Designing a minibinder for the ribosomal processing cysteine protease Prp

The target is the ribosomal processing cysteine protease Prp from Eubacteriales.

Target sequence: MITVTVFNKNNKIVGVQLEGHAEFGRRGRDIVCSAVSILYINLVNSLENFTDDEKELNGDKKINFQNVILKSMPSDKAELLFQSFLLGITTIEEKYGRKYILILNQEV

Starting binder sequence: SLSAFAKNPELQEIFAKNVVAELVALSKYEGGNSDLGKDAEKGYKEGKSPIEVYRDLIKKLKDPNTKKSAETKLKSFEKFFGLSENQ

Co-folded model of the target and the binder:
Amino acid sequence: MITVTVFNKNNKIVGVQLEGHAEFGRRGRDIVCSAVSILYINLVNSLENFTDDEKELNGDKKINFQNVILKSMPSDKAELLFQSFLLGITTIEEKYGRKYILILNQEV
Amino acid sequence: SLSAFAKNPELQEIFAKNVVAELVALSKYEGGNSDLGKDAEKGYKEGKSPIEVYRDLIKKLKDPNTKKSAETKLKSFEKFFGLSENQ
């Protein structure tokens, strides 16, 4: 199971975090992990290429942990990019089933 | 995990459509009157792949900074997909 944590502040997304992976998947768990990973890479690339928002990137491949957290409230473009990421996650969740992805909201 | 993604056309399509939708949404902040959403749908109806649609939308961007950033992102996608343009 992959846990996607959405960090909220004042009703805006200020960051996202990925934890875990599908260790058992033959029939789509590997596909789900791959799709989530590429959506996250896309999010980081888009934040870098389309916004000037300052961000902190953390990751530890050994524990399957990654996050991107903005240092300030998001620009309108950064908020849009976070929403686009979540749309992608929700699309994967609908296509392959909700047993692979857990979405959590956390106020910061 | 990235190698499996590069070989799976269903995942490539999900990713590429997400990226096209992202660019369409970002173009609205340019203040232009272009309807890139309609242009993307027209490209899909003509049978273009999402990557082909993305290239077409870049050509229609008016803000030079947005266009340059989108071109940089396209190069990252082409590298990621292993030169998918040169089938």

All structures and binding outcomes here are predictions drawn from computer models, not measurements.

Round 1 makes two mutations in the binder's second helix, L11Y and F15Y. L11 rests against the target's I31, and F15 against its I38 and N42. Does the pair leave predicted binding unchanged?

Result: No, it goes down, and the starting design remains the baseline, the best design so far. The variant cannot be placed reliably on the target. Crowding by a larger side chain is plausible, but this round cannot separate the two mutations.

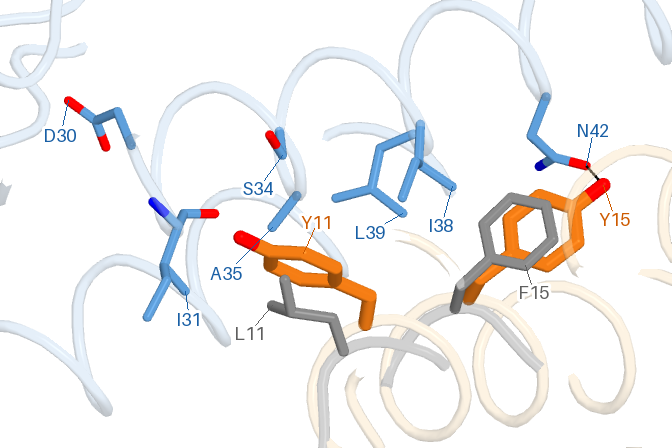
L11Y and F15Y are shown near target I31, I38 and N42, with old side chains gray, new ones orange and target residues blue. Dashes in these pictures mark polar contacts in a single prediction; the discussion ignores those that don't recur across predictions.

Round 2 tries A4L in the binder's first helix, where the alanine has no consistent contact with the target. How would you characterise its impact on the modelled bound state?

Result: The bound state is essentially unaltered, so the mutation is not kept. Leucine reaches the target's G28, R29 and D30, but this largely polar stretch probably offers little reward to a hydrophobic side chain.

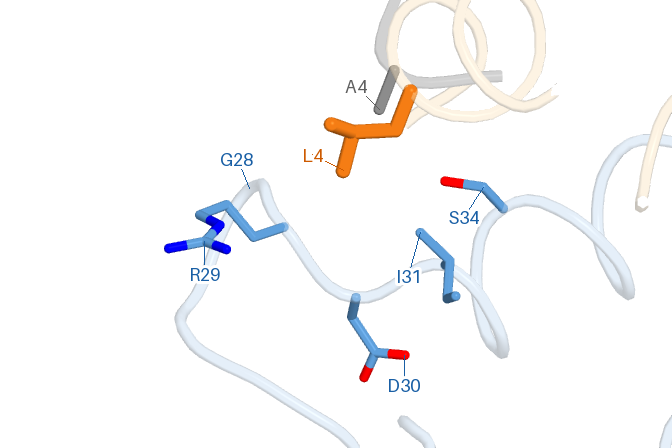
A4L is shown with target G28, R29 and D30.

Round 3 makes Y29N in the second helix, where the tyrosine lies against the target's D76, K77 and L80. Is this variant predicted to be a worse binder than the baseline?

Result: No, it binds about the same in the model, and the baseline stays. Asparagine touches only the target's K77, while binder L11 picks up target A35. The tyrosine's broader contact seems to contribute little.

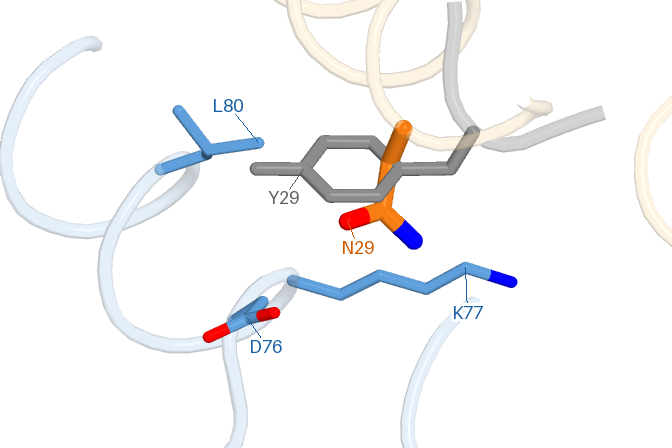
Y29N is shown with target D76, K77 and L80.

Round 4 combines S1T and E22H. At the binder's tip, S1 has a backbone hydrogen bond with the target's S34. E22, in the second helix, hydrogen-bonds to the target's N42 and S46 and touches its L81. Do these mutations leave predicted binding unchanged?

Result: No, it falls sharply, and both are discarded. No dependable bound arrangement emerges. Exchanging a flexible, hydrogen-bonding acid for a ring is the more drastic change, though S1T cannot be cleared.

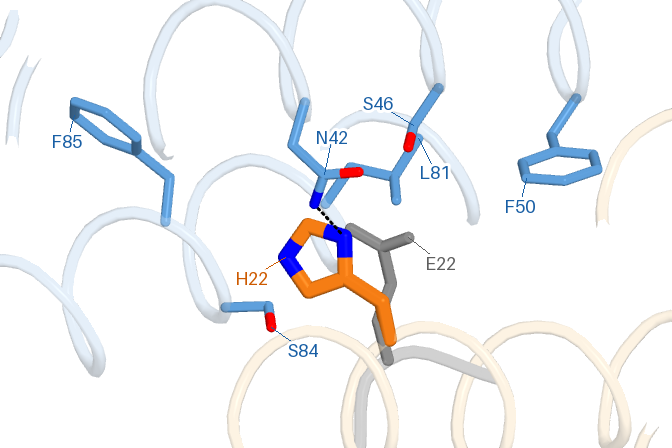
E22H is shown with target N42, S46 and L81.

Round 5 tries S69A in the binder's fifth helix. The serine hydrogen-bonds to the backbone of the target's N49 and sits against N49 and F50. What is the impact on the modelled bound state?

Result: It is stabilised, and S69A enters the baseline. Alanine gives up the hydrogen bond but still touches both residues, while binder A4 and L11 gain contact with target I31 and A35, respectively. A small nonpolar group may suit the neighbouring phenylalanine better than a hydroxyl does, and alanine also favors a helix.

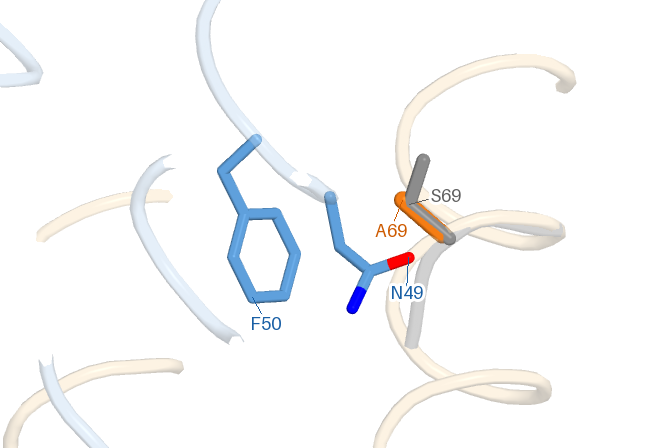
S69A is shown with target N49 and F50.

Round 6 pairs F15Y with N18A in the second helix. In the baseline, F15 meets the target's I38, L39 and N42, and N18 hydrogen-bonds to the backbone of its S84. Is the variant expected to bind worse than the baseline?

Result: Yes, it is predicted to bind worse, and neither mutation is kept. Tyrosine holds on to the target's I38 and N42 but loses L39, and alanine only grazes S84. Either the lost hydrophobic contact or the lost hydrogen bond could be responsible.

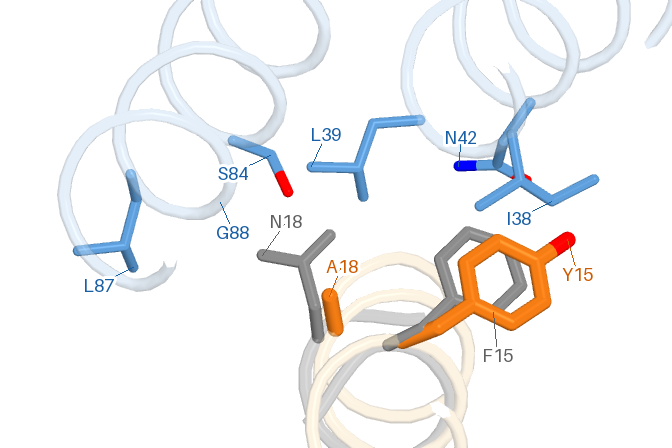
F15Y and N18A are shown with target I38, L39, N42 and S84.

Round 7 makes E22D, shortening the binder's acid that hydrogen-bonds to the target's N42 and S46 and touches its L81. Does this leave predicted binding unchanged?

Result: No, it drops steeply, so glutamate stays. The model finds no convincing placement for the binder. Aspartate has the same charge but one less carbon, and with these neighbours it may fall short of the glutamate's partners with nothing to compensate.

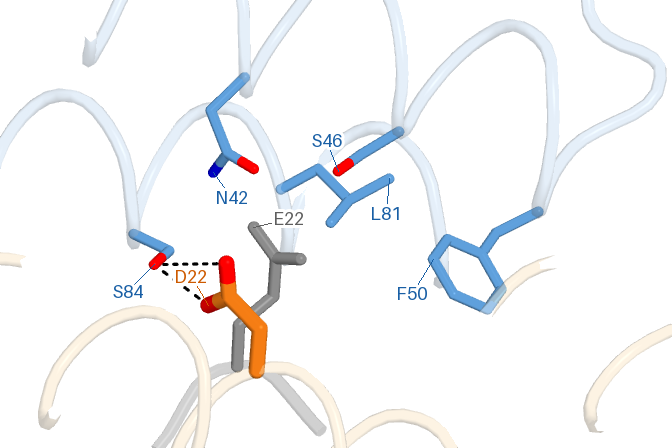
E22D is shown with target N42, S46 and L81.

Round 8 brings E10R and F15L to the second helix. E10 forms a salt bridge with the target's K95, and F15 covers its I38, L39 and N42. How would you characterise the effect on the modelled bound state?

Result: It is destabilised, and the baseline stands. Arginine finds no lasting partner, while leucine touches the target's A35 and L39. Binder F5 loses target A35, and binder E22 trades its hydrogen bond to N42 for one to S84. Putting a positive charge near a lysine and removing the aromatic ring could each be costly.

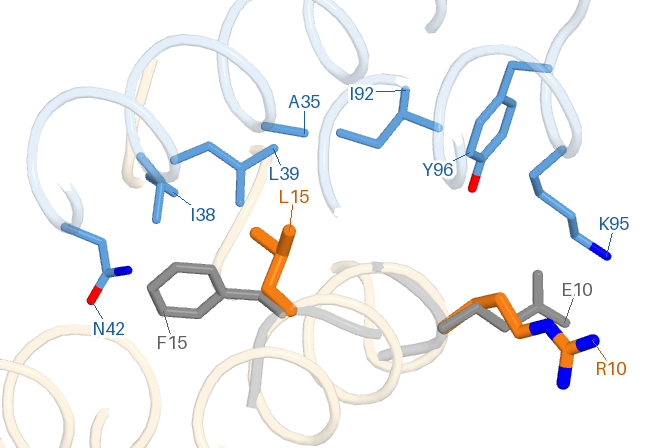
E10R and F15L are shown with target A35, I38, L39, N42 and K95.

Round 9 tests F15Y alone, adding a hydroxyl to the binder's ring that lies against the target's I38, L39 and N42. Is this predicted to be a worse binder than the baseline?

Result: No, the modelled binding is about the same, and phenylalanine is retained. Tyrosine keeps the target's I38 and N42, and losing L39 appears to matter little. This points to N18A as the likelier cause of the loss in round 6 and, less directly, to L11Y in round 1.

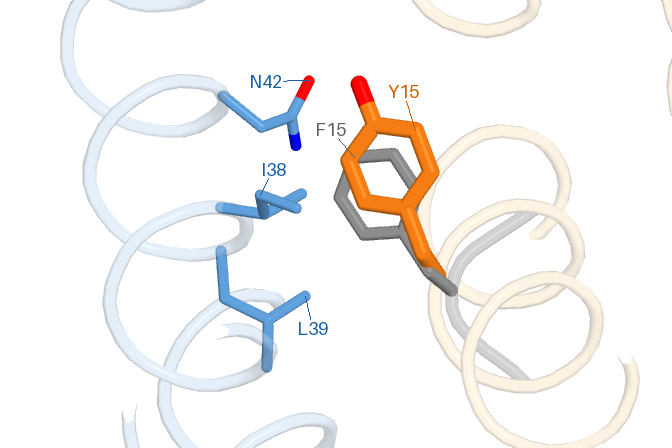
F15Y is shown with target I38, L39 and N42.

Round 10 combines N8I and F80I. N8, in a binder loop, hydrogen-bonds to the target's Y96, while F80, in the fifth helix, leans on its I38 and I41. Do the mutations leave predicted binding unchanged?

Result: No, it goes down, and both are dropped. I8 cannot make the side-chain hydrogen bond and only brushes the target's R27 and I31. I80 keeps target I38 but not I41, and binder A4 loses target I31. Both sites give something up, so the cost cannot be assigned to either.

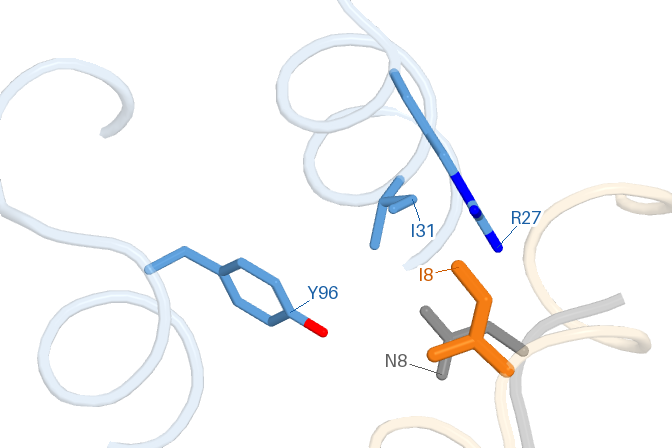
N8I is shown with target R27, I31 and Y96.

Round 11 tries A69M, lengthening the binder's side chain that sits against the target's N49 and F50. What does this do to the modelled bound state?

Result: It is destabilised, so alanine stays. The variant has no trustworthy docked position. Since serine and alanine both fit here, methionine probably needs more room than the site offers.

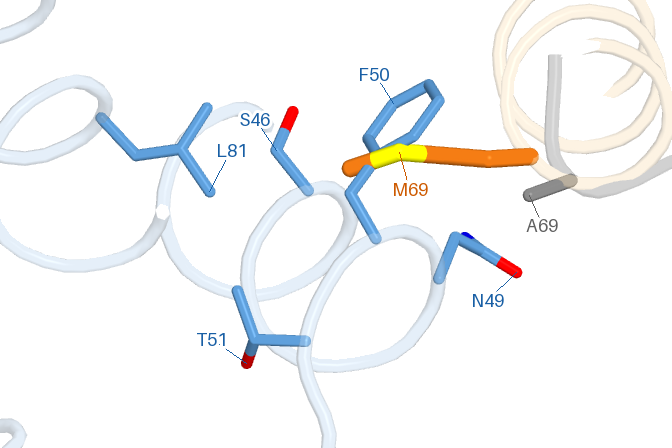
A69M is laid onto the earlier design's pose, with target N49 and F50.

Round 12 makes L26R in the second helix, where the leucine nestles among the target's F50, K77 and L81. Is the variant expected to be a worse binder than the baseline?

Result: Yes, its predicted binding is much worse, and it is set aside. Where it would sit on the target becomes uncertain. Arginine would probably bury a charge against hydrophobic residues, next to a lysine that is already positive.

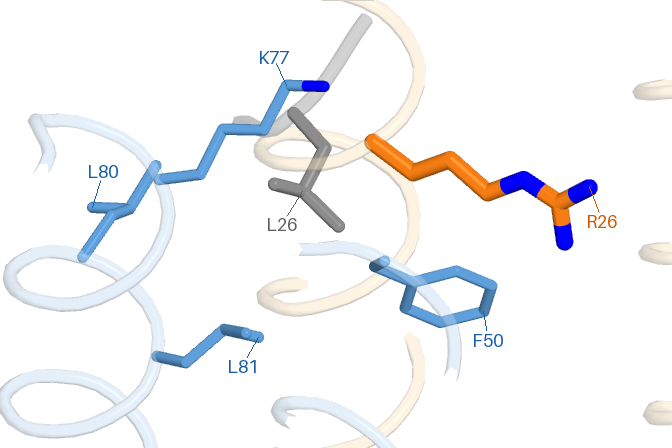
L26R is shown with target F50, K77 and L81.

Round 13 joins N18R and E22D, a turn apart on the second helix. N18 hydrogen-bonds to the backbone of the target's S84, while E22 bonds to its N42 and S46 and touches L81. Does the pair leave predicted binding unchanged?

Result: No, it goes up, and both mutations join the baseline. R18 lies along the target's S84 and L87, and D22 hydrogen-bonds to S84. Binder K73 also gains hydrogen bonds to target N45 and the backbone of N42.

E22D alone was very damaging in round 7, so its effect depends on its neighbour. Arginine may add useful surface contact and steady the shorter acid through its opposite charge. Without a test of N18R alone, the credit belongs to the pair.

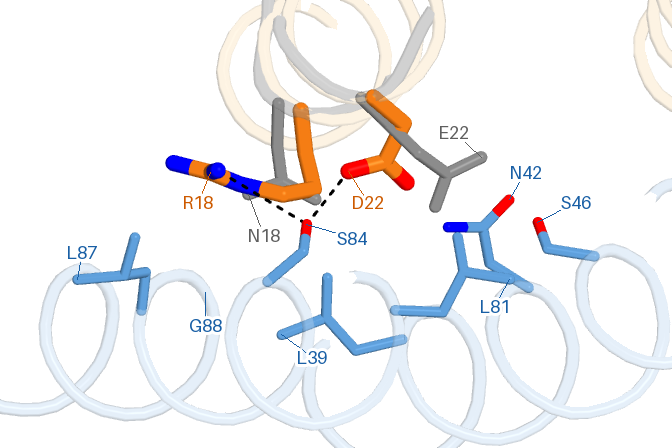
N18R and E22D are shown with target N42, S46, S84 and L87.

Round 14 tries D22H, replacing the binder's aspartate that hydrogen-bonds to the target's S84. How would you characterise its impact on the modelled bound state?

Result: The bound state is strongly destabilised, and aspartate stays. No reliable complex is predicted. Histidine lacks the negative charge, and its ring may fit poorly here, which also strengthens the suspicion about E22H in round 4.

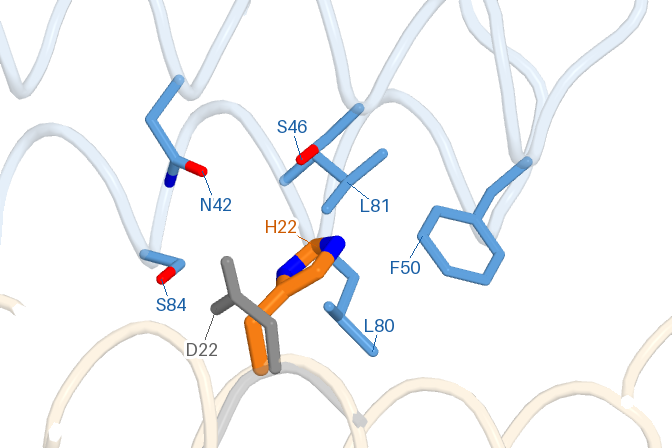
D22H is laid onto the earlier design's pose, with target N42, S46 and S84.

Round 15 makes A69Y, putting an aromatic ring where the binder's alanine meets the target's N49 and F50. Is this predicted to be a worse binder than the baseline?

Result: Yes, it binds far worse in the model and is not kept. The binder no longer settles into a credible position. Together with the methionine result, this suggests that the two proteins approach too closely here for a large side chain.

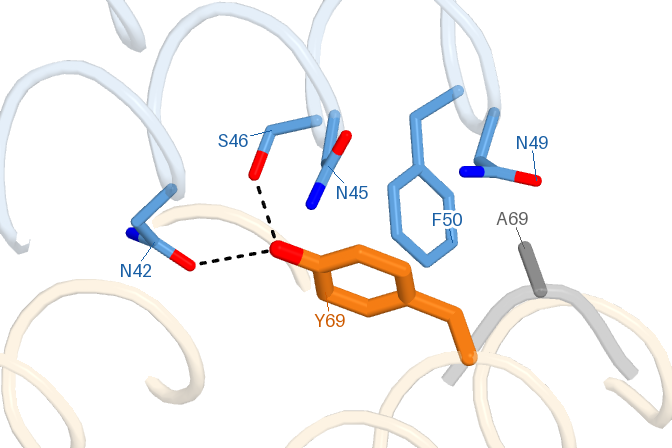
A69Y is shown with target N49 and F50.

Round 16 tries R18Y, replacing the binder's arginine that runs along the target's S84 and L87. Does it leave predicted binding unchanged?

Result: No, it falls a long way, and arginine remains. Tyrosine touches the target's L39 and G88 and hydrogen-bonds to the backbone of F85, while binder D22 gains a bond to target N42. However, binder I14 loses target T91, and binder K73 loses its bonds to N45 and the N42 backbone. The ring may shift the interface at a cost its new contacts cannot repay, and it also removes the positive charge beside D22.

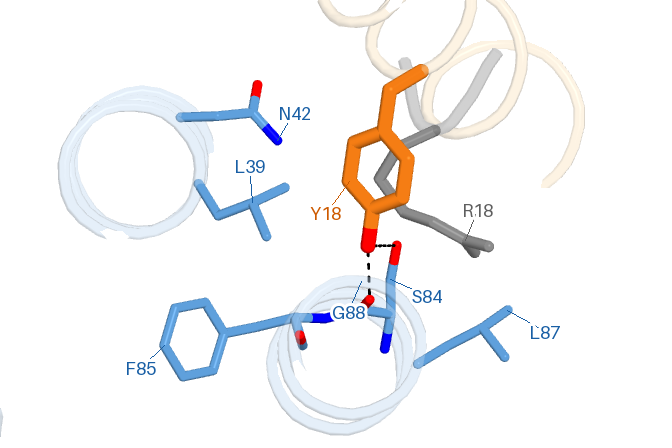
R18Y is shown with target L39, S84, F85, L87 and G88.

Round 17 combines Y54S in the binder's fourth helix with T66S in its fifth. Both original residues make only glancing contact with the target's F50. What is the impact on the modelled bound state?

Result: It is greatly destabilised, and neither mutation is kept. The variant cannot be positioned with any certainty. Such faint contacts do not explain the loss, though one or both residues may support the binder's own fold.

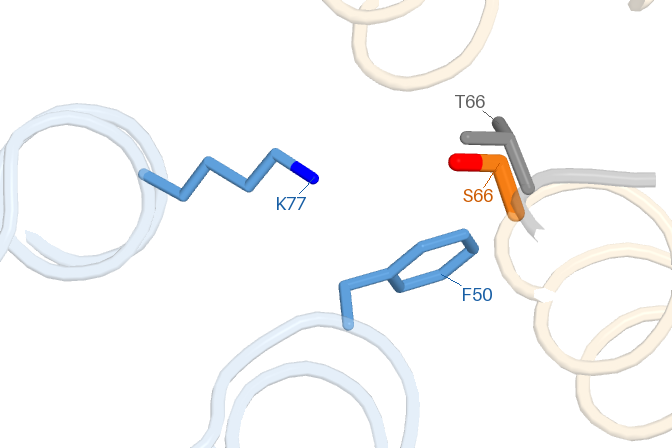
T66S is laid onto the earlier design's pose, with target F50 and K77.

Round 18 makes K73M in the fifth helix. The lysine hydrogen-bonds to the target's N42, N45 and S46 and rests against its F50. Is the variant expected to be a worse binder than the baseline?

Result: No, it is predicted to bind better, and K73M is kept. Methionine lies across the target's N45, S46, N49 and F50. Binder T72 gains contact with target N49, and binder F5 gains a backbone hydrogen bond with target S34. A neutral side chain of similar length probably fills the space without the cost of burying a charge, outweighing the lost hydrogen bonds.

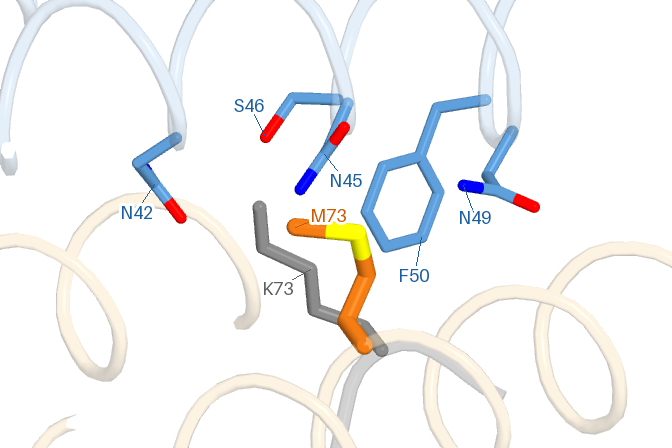
K73M is shown with target N42, N45, S46, N49 and F50.

The best design overall carries N18R, E22D, S69A and K73M. It is predicted to bind far better than the starting design, with a confidently modelled interface.

Final binder sequence: SLSAFAKNPELQEIFAKRVVADLVALSKYEGGNSDLGKDAEKGYKEGKSPIEVYRDLIKKLKDPNTKKAAETMLKSFEKFFGLSENQ

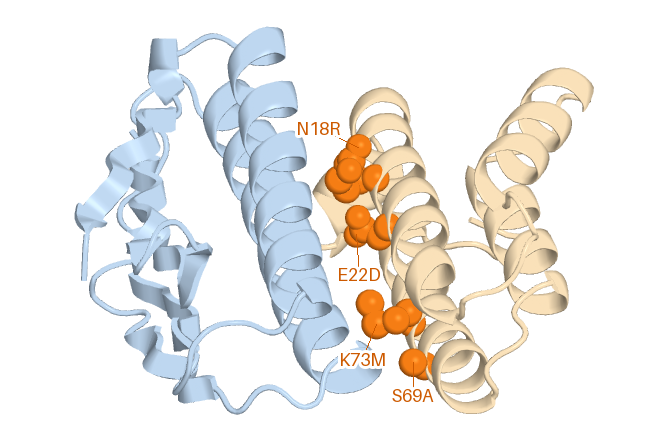
The final complex is shown with the target pale blue, the binder pale orange and the side chains that differ from the start as orange spheres.

What does this target want from a binder? Around its F50, the predictions favor nonpolar side chains of the right size: leucine at binder position 26, a small alanine at 69 and methionine at 73. At the target's S84 and L87, they favor binder R18 and D22 together. Along the target's I31, A35, I38 and I41, they support keeping the hydrophobic cover from binder L11, F15 and F80, with tyrosine tolerated at 15. Binder E10 opposite target K95 also looks worth keeping, although positions 10, 11 and 80 were changed only alongside other mutations.

The predictions argue against bulk at binder position 69, arginine at 26, tyrosine at 18, histidine at 22, and aspartate at 22 while 18 is still asparagine. They also discourage trimming Y54 and T66 together. Positions 4 and 29 appear more forgiving. Overall, the predictions favor a close fit and compatible neighbours over simply adding contacts or hydrogen bonds.